Engineer: The target is the DUF6455 domain-containing protein from Marinobacterium: MGIIRHIDDRLELMGLMLEATGADLARLSGQTLETEFRSAAYRCLGCRREAECERWLSQEHHEDPAPDFCPNSELMNRTRMT

The starting binder is a nanobody, numbered sequentially along its chain: QVQLVESGGGLVQAGGSLRLSCAASGRTFIGMAVGWFRQAPGKERESVAAIMMIGGITHYADSVKGRFTISRDNSKNTVYLQMNSLKPEDTAVYYCAAKWGGPSTGEEYYKYWGQGTQVTVSS

Structure prediction before any mutation:
């Protein structure tokens, strides 16, 4: 399945986390947005907590704070609407 | 939830140009790839062009290379398809579609779809 499918799967998990936490990366402007997103993607690709991430996402969340296990928790919590 | 809205379709004479837009509502495209597909009457829907919102990596169908240009504006959550040197064979309903991750020509990988916009190219 190769590296491209792995990247797509991880970006999907990151997108679901952004949705579940209410984070909105549009609050980051222009060049900062791309830089921050690339860093977040690299952190997610290197994350060894995929199973824990999937379990957390299987629970019902309505813009809850990002969980501590997530390497992007700071970014998500910084960009939440609440 | 990503909701996609296409605009810019219409009637144009052969050799003319149109610019299609695909706007996302509710959240940013930044982690997604956006593709344009088209379907002419009686034909299968086919990939036209796609772009990765980060980095701008693009793909084009051979039939449109050199004539169509896909571009994006992350600040506006919008993707554009500039269609130049239009031919009657380009007549179709054009659909915007999005997926997380990189671009693909396979429509089955795209999760979010717009309603389509008609492009008609007259002789």
């Amino acid at each position: 399945m190769g590296i491209i499918r792995h990247i797509d799967d991880r970006l999907e998990l990151m997108g679901l986390m952004l949705e579940a936490t209410g984070a909105d990366l549009a609050r980051l402007s222009g060049q900062t947005l791309e830089t921050e997103f690339r860093s977040a993607a690299y952190r997610c690709l290197g994350c060894r907590r995929e199973a824990e991430c999937e379990r957390w996402l299987s629970q019902e969340h309505h813009e809850d704070p990002a969980p501590d296990f997530c390497p992007n928790s700071e970014l998500m919590n910084r960009t939440r609407m609440t | 939830q990503v909701q996609l809205v296409e605009s810019g379709g219409g009637l144009v004479q052969a050799g003319g140009s149109l610019r299609l837009s695909c706007a996302a509502s509710g959240r940013t495209f930044i982690g997604m790839a956006v593709g344009w597909f088209r379907q002419a009457p009686g034909k299968e829907r086919e990939s036209v062009a796609a772009i990765m919102m980060i980095g701008g990596i693009t793909h084009y169908a051979d039939s449109v290379k050199g004539r169509f240009t896909i571009s994006r504006d992350n600040s506006k959550n919008t993707v554009y398809l500039q269609m130049n040197s239009l031919k009657p064979e380009d007549t179709a309903v054009y659909y915007c579609a999005a997926k997380w991750g990189g671009p693909s020509t396979g429509e089955e990988y795209y999760k979010y779809w717009g309603q389509g916009t008609q492009v008609t190219v007259s002789s």

Analyst: Every structure and outcome here is a computed prediction, with nothing measured in a lab.

Engineer: Does I30M/G102R strengthen the binder's hold on the target?

Analyst: No, predicted binding stays roughly where it was. In CDR1, methionine lies against target L33 and F37 just as isoleucine does. In CDR3, R102 keeps glycine's backbone hydrogen bond to target D8 and adds contact with I4, to no net benefit. The starting design remains the baseline.

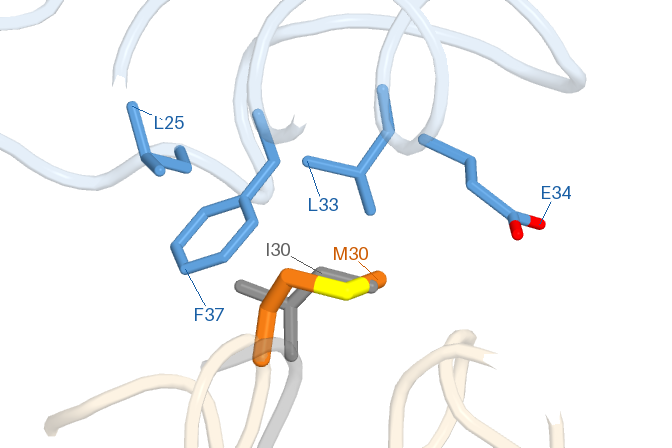
I30M near target L25, L33, E34 and F37, with the old side chain gray, the new one orange and target residues blue. The close-ups each come from a single predicted structure, whose polar contacts are dashed; the text counts only contacts that most of the models share.

Engineer: What's the verdict on M52I/G101R?

Analyst: Neutral, with modelled binding about the same. Neither residue at binder position 52 has a lasting contact. R101 replaces a glycine that skims target D8 and L11, and it reaches F37 and forms a salt bridge with E34. The binder shifts, bringing its T28 onto target L18 and E19 but taking its I30 off F37. Gains and losses may cancel, and neither edit is kept.

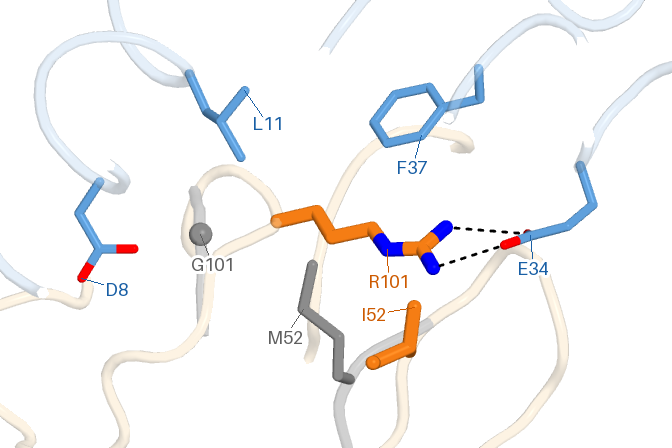
G101R and M52I, shown with target D8, L11, E34 and F37.

Engineer: Up, down or flat: how does I30S/W100T affect binding?

Analyst: Down, in the prediction, and the mutant has no reliable placement on the target. In the baseline, binder I30 covers target L33 and F37, while binder W100 lies along a helix at L11, E12 and G15. Small polar side chains probably cover these surfaces poorly, though the blame can't be divided between the edits.

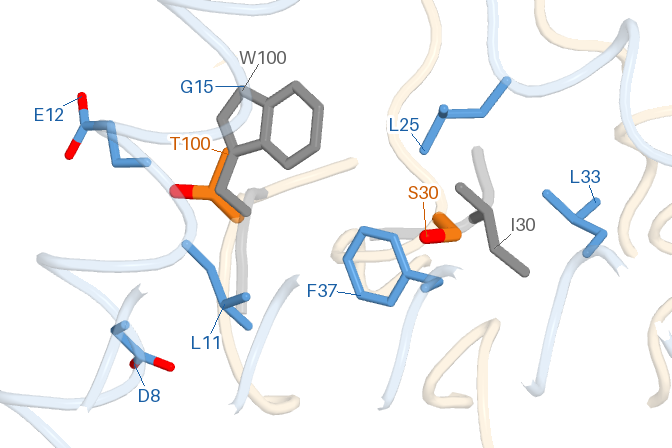
W100T and I30S laid onto the baseline's pose, with target L11, E12, G15, L33 and F37.

Engineer: Predict the consequence of G31I for target engagement.

Analyst: Probably much stronger engagement. This CDR1 glycine only grazes target L11 and F37, whereas isoleucine rests against F37, plausibly filling a hydrophobic gap. The pose adjusts: binder R27 hydrogen-bonds to the target's E19 backbone, binder I54 gains L33 and binder W100 gains E19, while binder I30 leaves F37. This mutant becomes the baseline.

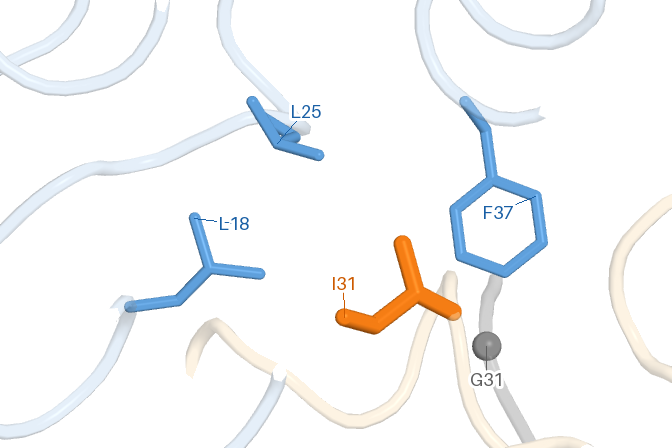
G31I beside target L18, L25 and F37.

Engineer: With I31A/P103L, is binding tightened or loosened?

Analyst: Loosened, by the look of the prediction. Binder A31 still meets target F37, but has less surface to offer. In CDR3, P103 sits against target I4 and I7, whereas leucine only brushes D8. Binder K111 also loses its salt bridge with target E12. Either edit could be responsible, and both are dropped.

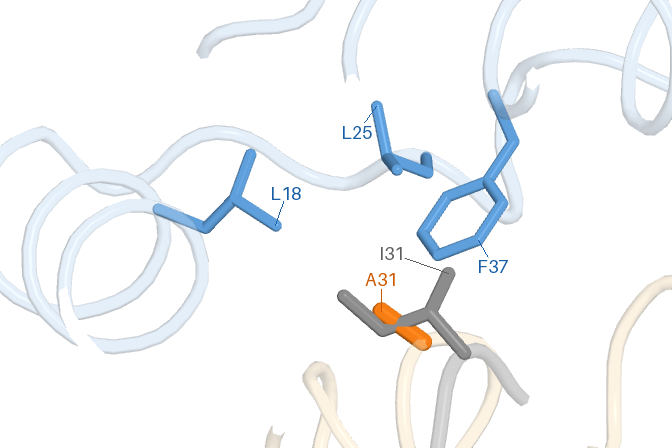
I31A with target L18, L25 and F37.

Engineer: Does K99H/P103Q strengthen the hold?

Analyst: No, computed binding gets weaker. Histidine, shorter and mostly uncharged, gives up binder K99's salt bridge with target D8, and glutamine gives up proline's nonpolar fit against target I4 and I7. A new backbone hydrogen bond from binder G102 to D8 apparently doesn't compensate.

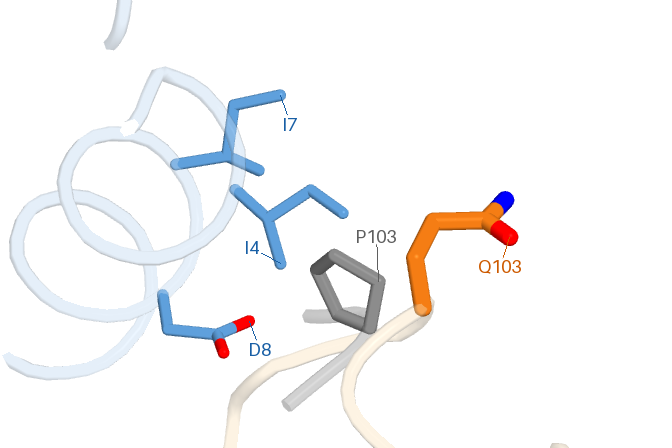
P103Q near target I4, I7 and D8.

Engineer: What's the verdict on I54F?

Analyst: Very unfavourable, with far weaker predicted binding. Both side chains at this CDR2 position contact target L33, E34 and F37, so the local contacts don't explain it. Elsewhere, binder R27 loses its hydrogen bond to the target's A23 backbone, and binder W100 and P103 lose target E19 and I4, respectively. The bulkier ring may disturb how the whole binder sits.

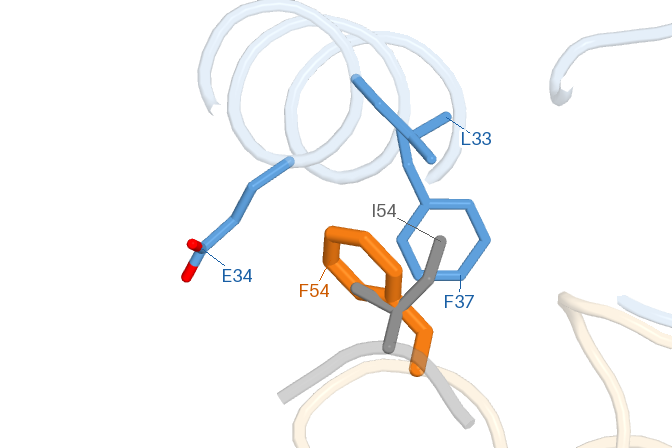
I54F beside target L33, E34 and F37.

Engineer: Up, down or flat for P103L alone?

Analyst: Down, as modelled. Leucine loses proline's snug contact with target I4 and I7, and only skims I4 and D8. Binder Y109 comes off target D8, and binder Y112 loses its hydrogen bond to E19. With the loop as it stands, leucine seems unable to settle onto this helix.

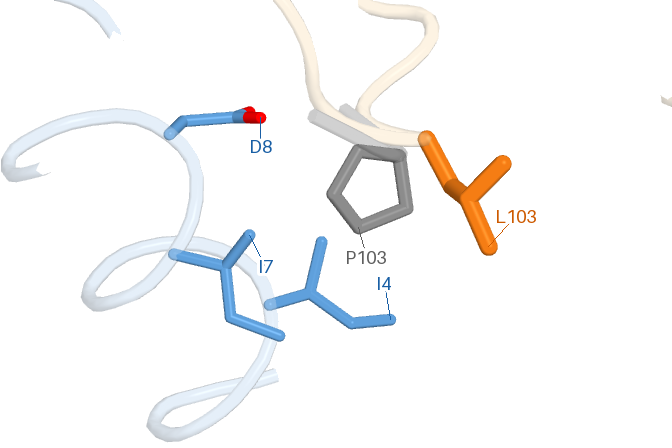
P103L with target I4, I7 and D8.

Engineer: What should R27Y/P103L do to engagement?

Analyst: It is expected to weaken it greatly. Binder R27 hydrogen-bonds to the target backbone at E19 and A23, lies along G22 and D24, and forms a salt bridge with E63. Tyrosine makes only glancing contact there. Binder L103 trades target I4 and I7 for a backbone hydrogen bond to D8. The fall exceeds that of P103L alone, suggesting that arginine suits this acidic region.

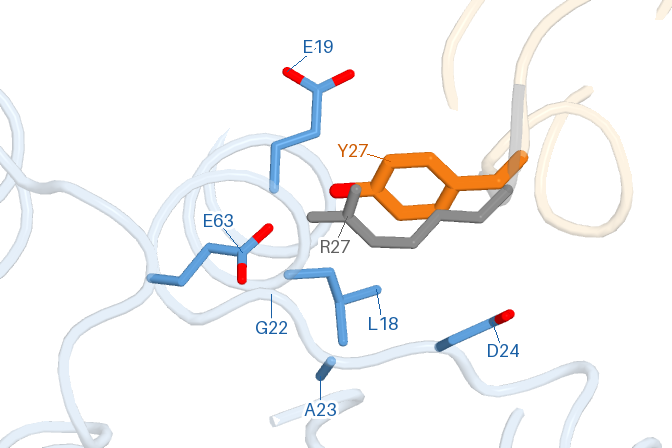
R27Y among target E19, G22, A23, D24 and E63.

Engineer: Does P103L/K111H tighten or loosen binding?

Analyst: It loosens predicted binding. Binder L103 again loses target I4 and I7. Binder H111 stays against target E12, but with a hydrogen bond in place of lysine's salt bridge, and binder S104 loses its backbone bond to target D8. Since P103L alone already hurts this baseline, histidine's share is unclear.

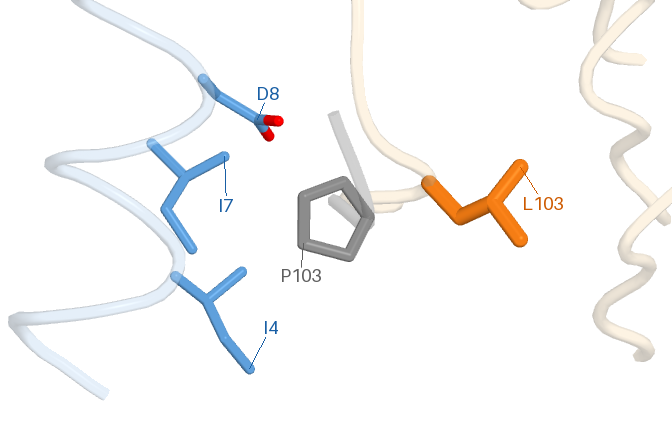
P103L beside target I4, I7 and D8.

Engineer: Does G55I give a stronger hold?

Analyst: No, modelled binding gets weaker. Isoleucine in CDR2 leans on target E34, which glycine hardly reaches. At target E19, binder T28 gains contact and binder Y112 loses its hydrogen bond. A greasy side chain may be a poor partner for glutamate, or the loop may need glycine's flexibility.

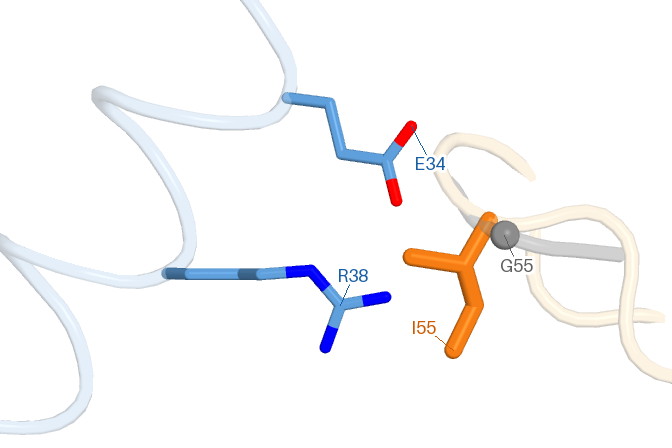
G55I near target E34 and R38.

Engineer: What's the verdict on Y109Q?

Analyst: Neutral, with predicted binding essentially unchanged. The CDR3 tyrosine hydrogen-bonds to target R5 and rests against R5 and D8, while glutamine merely grazes D8. Binder M52 gains target F37, but binder W100 loses E19 and binder P103 loses I4 and I7. The contacts don't explain why these losses cost so little. The baseline still carries only G31I.

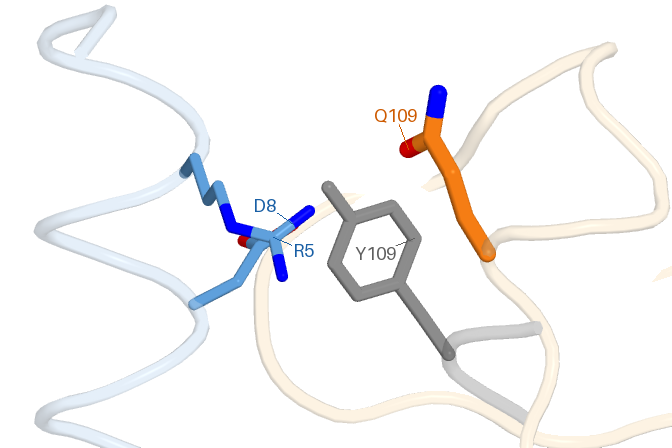
Y109Q with target R5 and D8.

Engineer: Up, down or flat for K99A/S104A?

Analyst: Sharply down, with no dependable bound arrangement predicted. Both binder residues engage target D8 in the baseline, K99 by a salt bridge and S104 by backbone and side-chain hydrogen bonds. Alanines remove the charge and the hydroxyl together, probably leaving that aspartate short of partners.

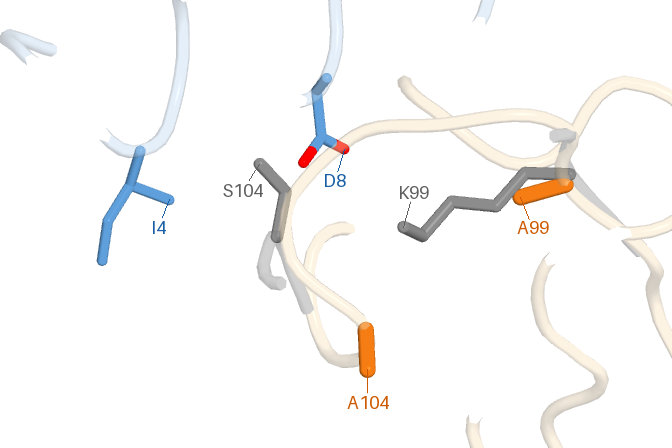
S104A and K99A laid onto the baseline's pose, with target I4 and D8.

Engineer: Predict the consequence of G101K/G102I.

Analyst: Probably stronger engagement. These CDR3 glycines scarcely reach the target, but K101 lies against target F37 and I102 against target I7 and D8. Binder T28 gains target G15, binder Y109 gains I4, and binder W100 trades contact with E19 for a hydrogen bond to E12. Target D8 loses its salt bridge with K99 and its bond to the S104 backbone, so the added packing seems to outweigh those links. Neither edit is isolated, and both join G31I in the baseline.

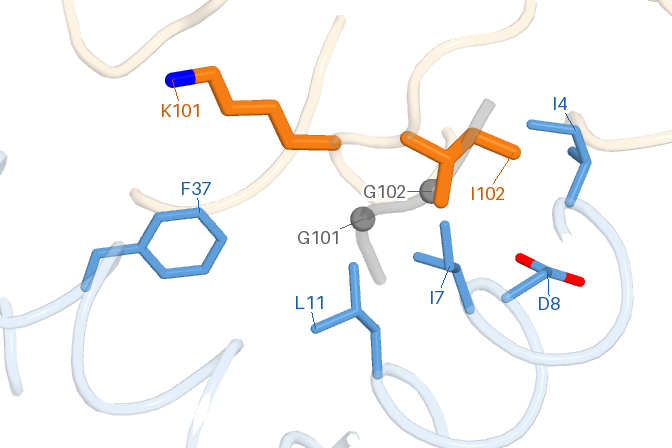
G102I and G101K with target I4, I7, D8, L11 and F37.

Engineer: With T28N/P103L, is binding tightened or loosened?

Analyst: Tightened, according to the prediction. Binder T28 touches target G15, L18 and E19. Asparagine keeps L18, lies against D24, hydrogen-bonds to the target backbone at A23 and L25, and bonds to D24 through its own backbone. Its amide seems well suited to an exposed loop. Binder L103 now fits against target I4, I7 and D8, with a backbone bond to D8.

The pose also moves. Binder I31 gains target L25, binder K101 swaps F37 for D8, and binder W100 regains E19 while losing L11 and its bond to E12. Both edits enter the baseline. The altered neighbours or pose may let leucine fit where it earlier could not, but neither edit can be credited alone.

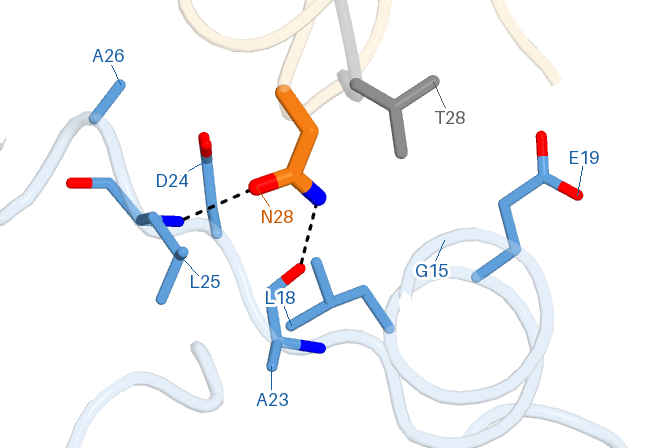
T28N among target L18, E19, A23, D24 and L25.

Engineer: Does I31A/I102G strengthen the hold?

Analyst: No, computed binding gets far weaker. Binder A31 keeps target F37 but loses L25. Binder G102 gives up isoleucine's packing with target L11 and F37 and its backbone bond to D8. Binder K101 moves from target D8, D9 and E12 back to F37, and binder K99 recovers its D8 salt bridge. Thinner hydrophobic cover around F37 is a likely cause.

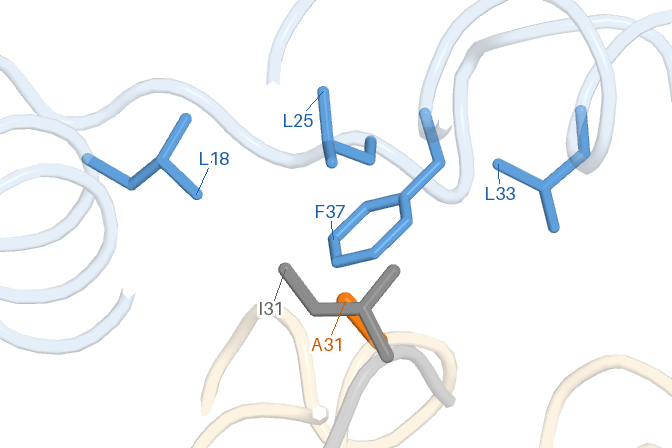
I31A beside target L18, L25, L33 and F37.

Engineer: What's the verdict on R27E/S104W?

Analyst: Very unfavourable, with far weaker predicted binding and no trustworthy pose. Binder R27 lies along target G22 and D24 and pairs with E63, so glutamate would put like charges together. Tryptophan replaces the small hydroxyl side chain with which binder S104 bonds to target D8, and may crowd the site. Either could do the damage.

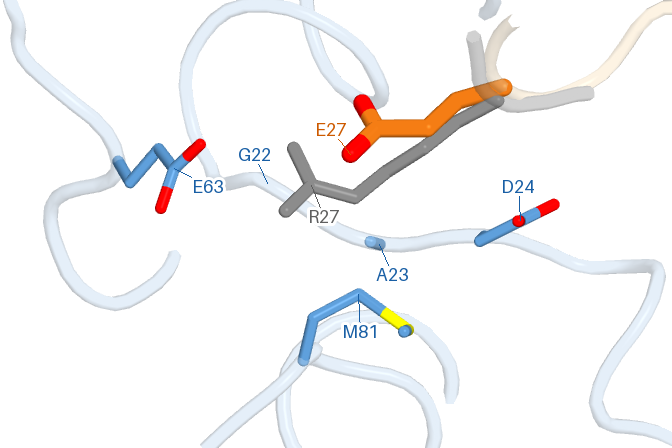
R27E laid onto the baseline's pose, with target G22, A23, D24, E63 and M81.

Engineer: Up, down or flat for I31S/S104P?

Analyst: Far down, and the prediction leaves the binder's position uncertain. Serine removes the hydrophobic bulk that binder I31 sets against target L25 and F37. Proline has neither a hydroxyl nor a backbone NH, so it probably cannot reproduce binder S104's bonds to target D8. The effects can't be separated, and the baseline stands.

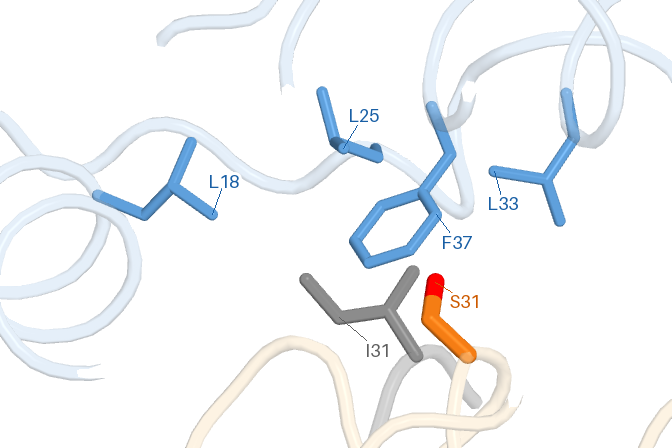
I31S laid onto the baseline's pose, with target L18, L25, L33 and F37.

Engineer: Which design comes out best overall?

Analyst: T28N/G31I/G101K/G102I/P103L, which has a confidently modelled interface and is predicted to bind far better than the start: QVQLVESGGGLVQAGGSLRLSCAASGRNFIIMAVGWFRQAPGKERESVAAIMMIGGITHYADSVKGRFTISRDNSKNTVYLQMNSLKPEDTAVYYCAAKWKILSTGEEYYKYWGQGTQVTVSS

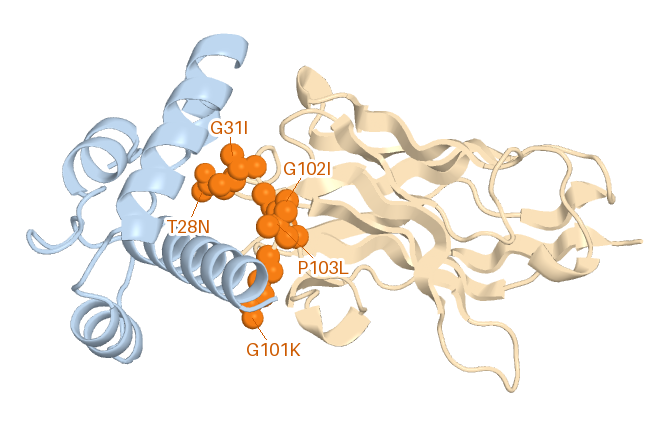
The whole final complex, with the target pale blue, the binder pale orange and side chains that differ from the start as orange spheres.

Engineer: What does this target want from a binder?

Analyst: The predictions favour aliphatic side chains over the target's hydrophobic patch at L11, L25, L33 and F37, supplied by binder I30, I31, I54 and I102. Isoleucine at 31 has the clearest support. Binder W100 offers a broad ring to the helix at target E12, G15 and E19. Binder position 103 covers target I4 and I7, with leucine fitting only in the design that also carries N28, K101 and I102.

Around that core, they favour positive charges and hydrogen-bond donors facing the acidic surface. Binder R27 pairs with target E63, binder K101 with D9 and E12, binder S104 with D8 and binder Y112 with E19, while binder N28 bonds to the target backbone at A23 and L25.

They disfavour shrinking binder position 31, phenylalanine at 54 and isoleucine at 55. Mutants that replace R27, W100 or S104 also fare poorly, though each carries a second edit that may share the blame.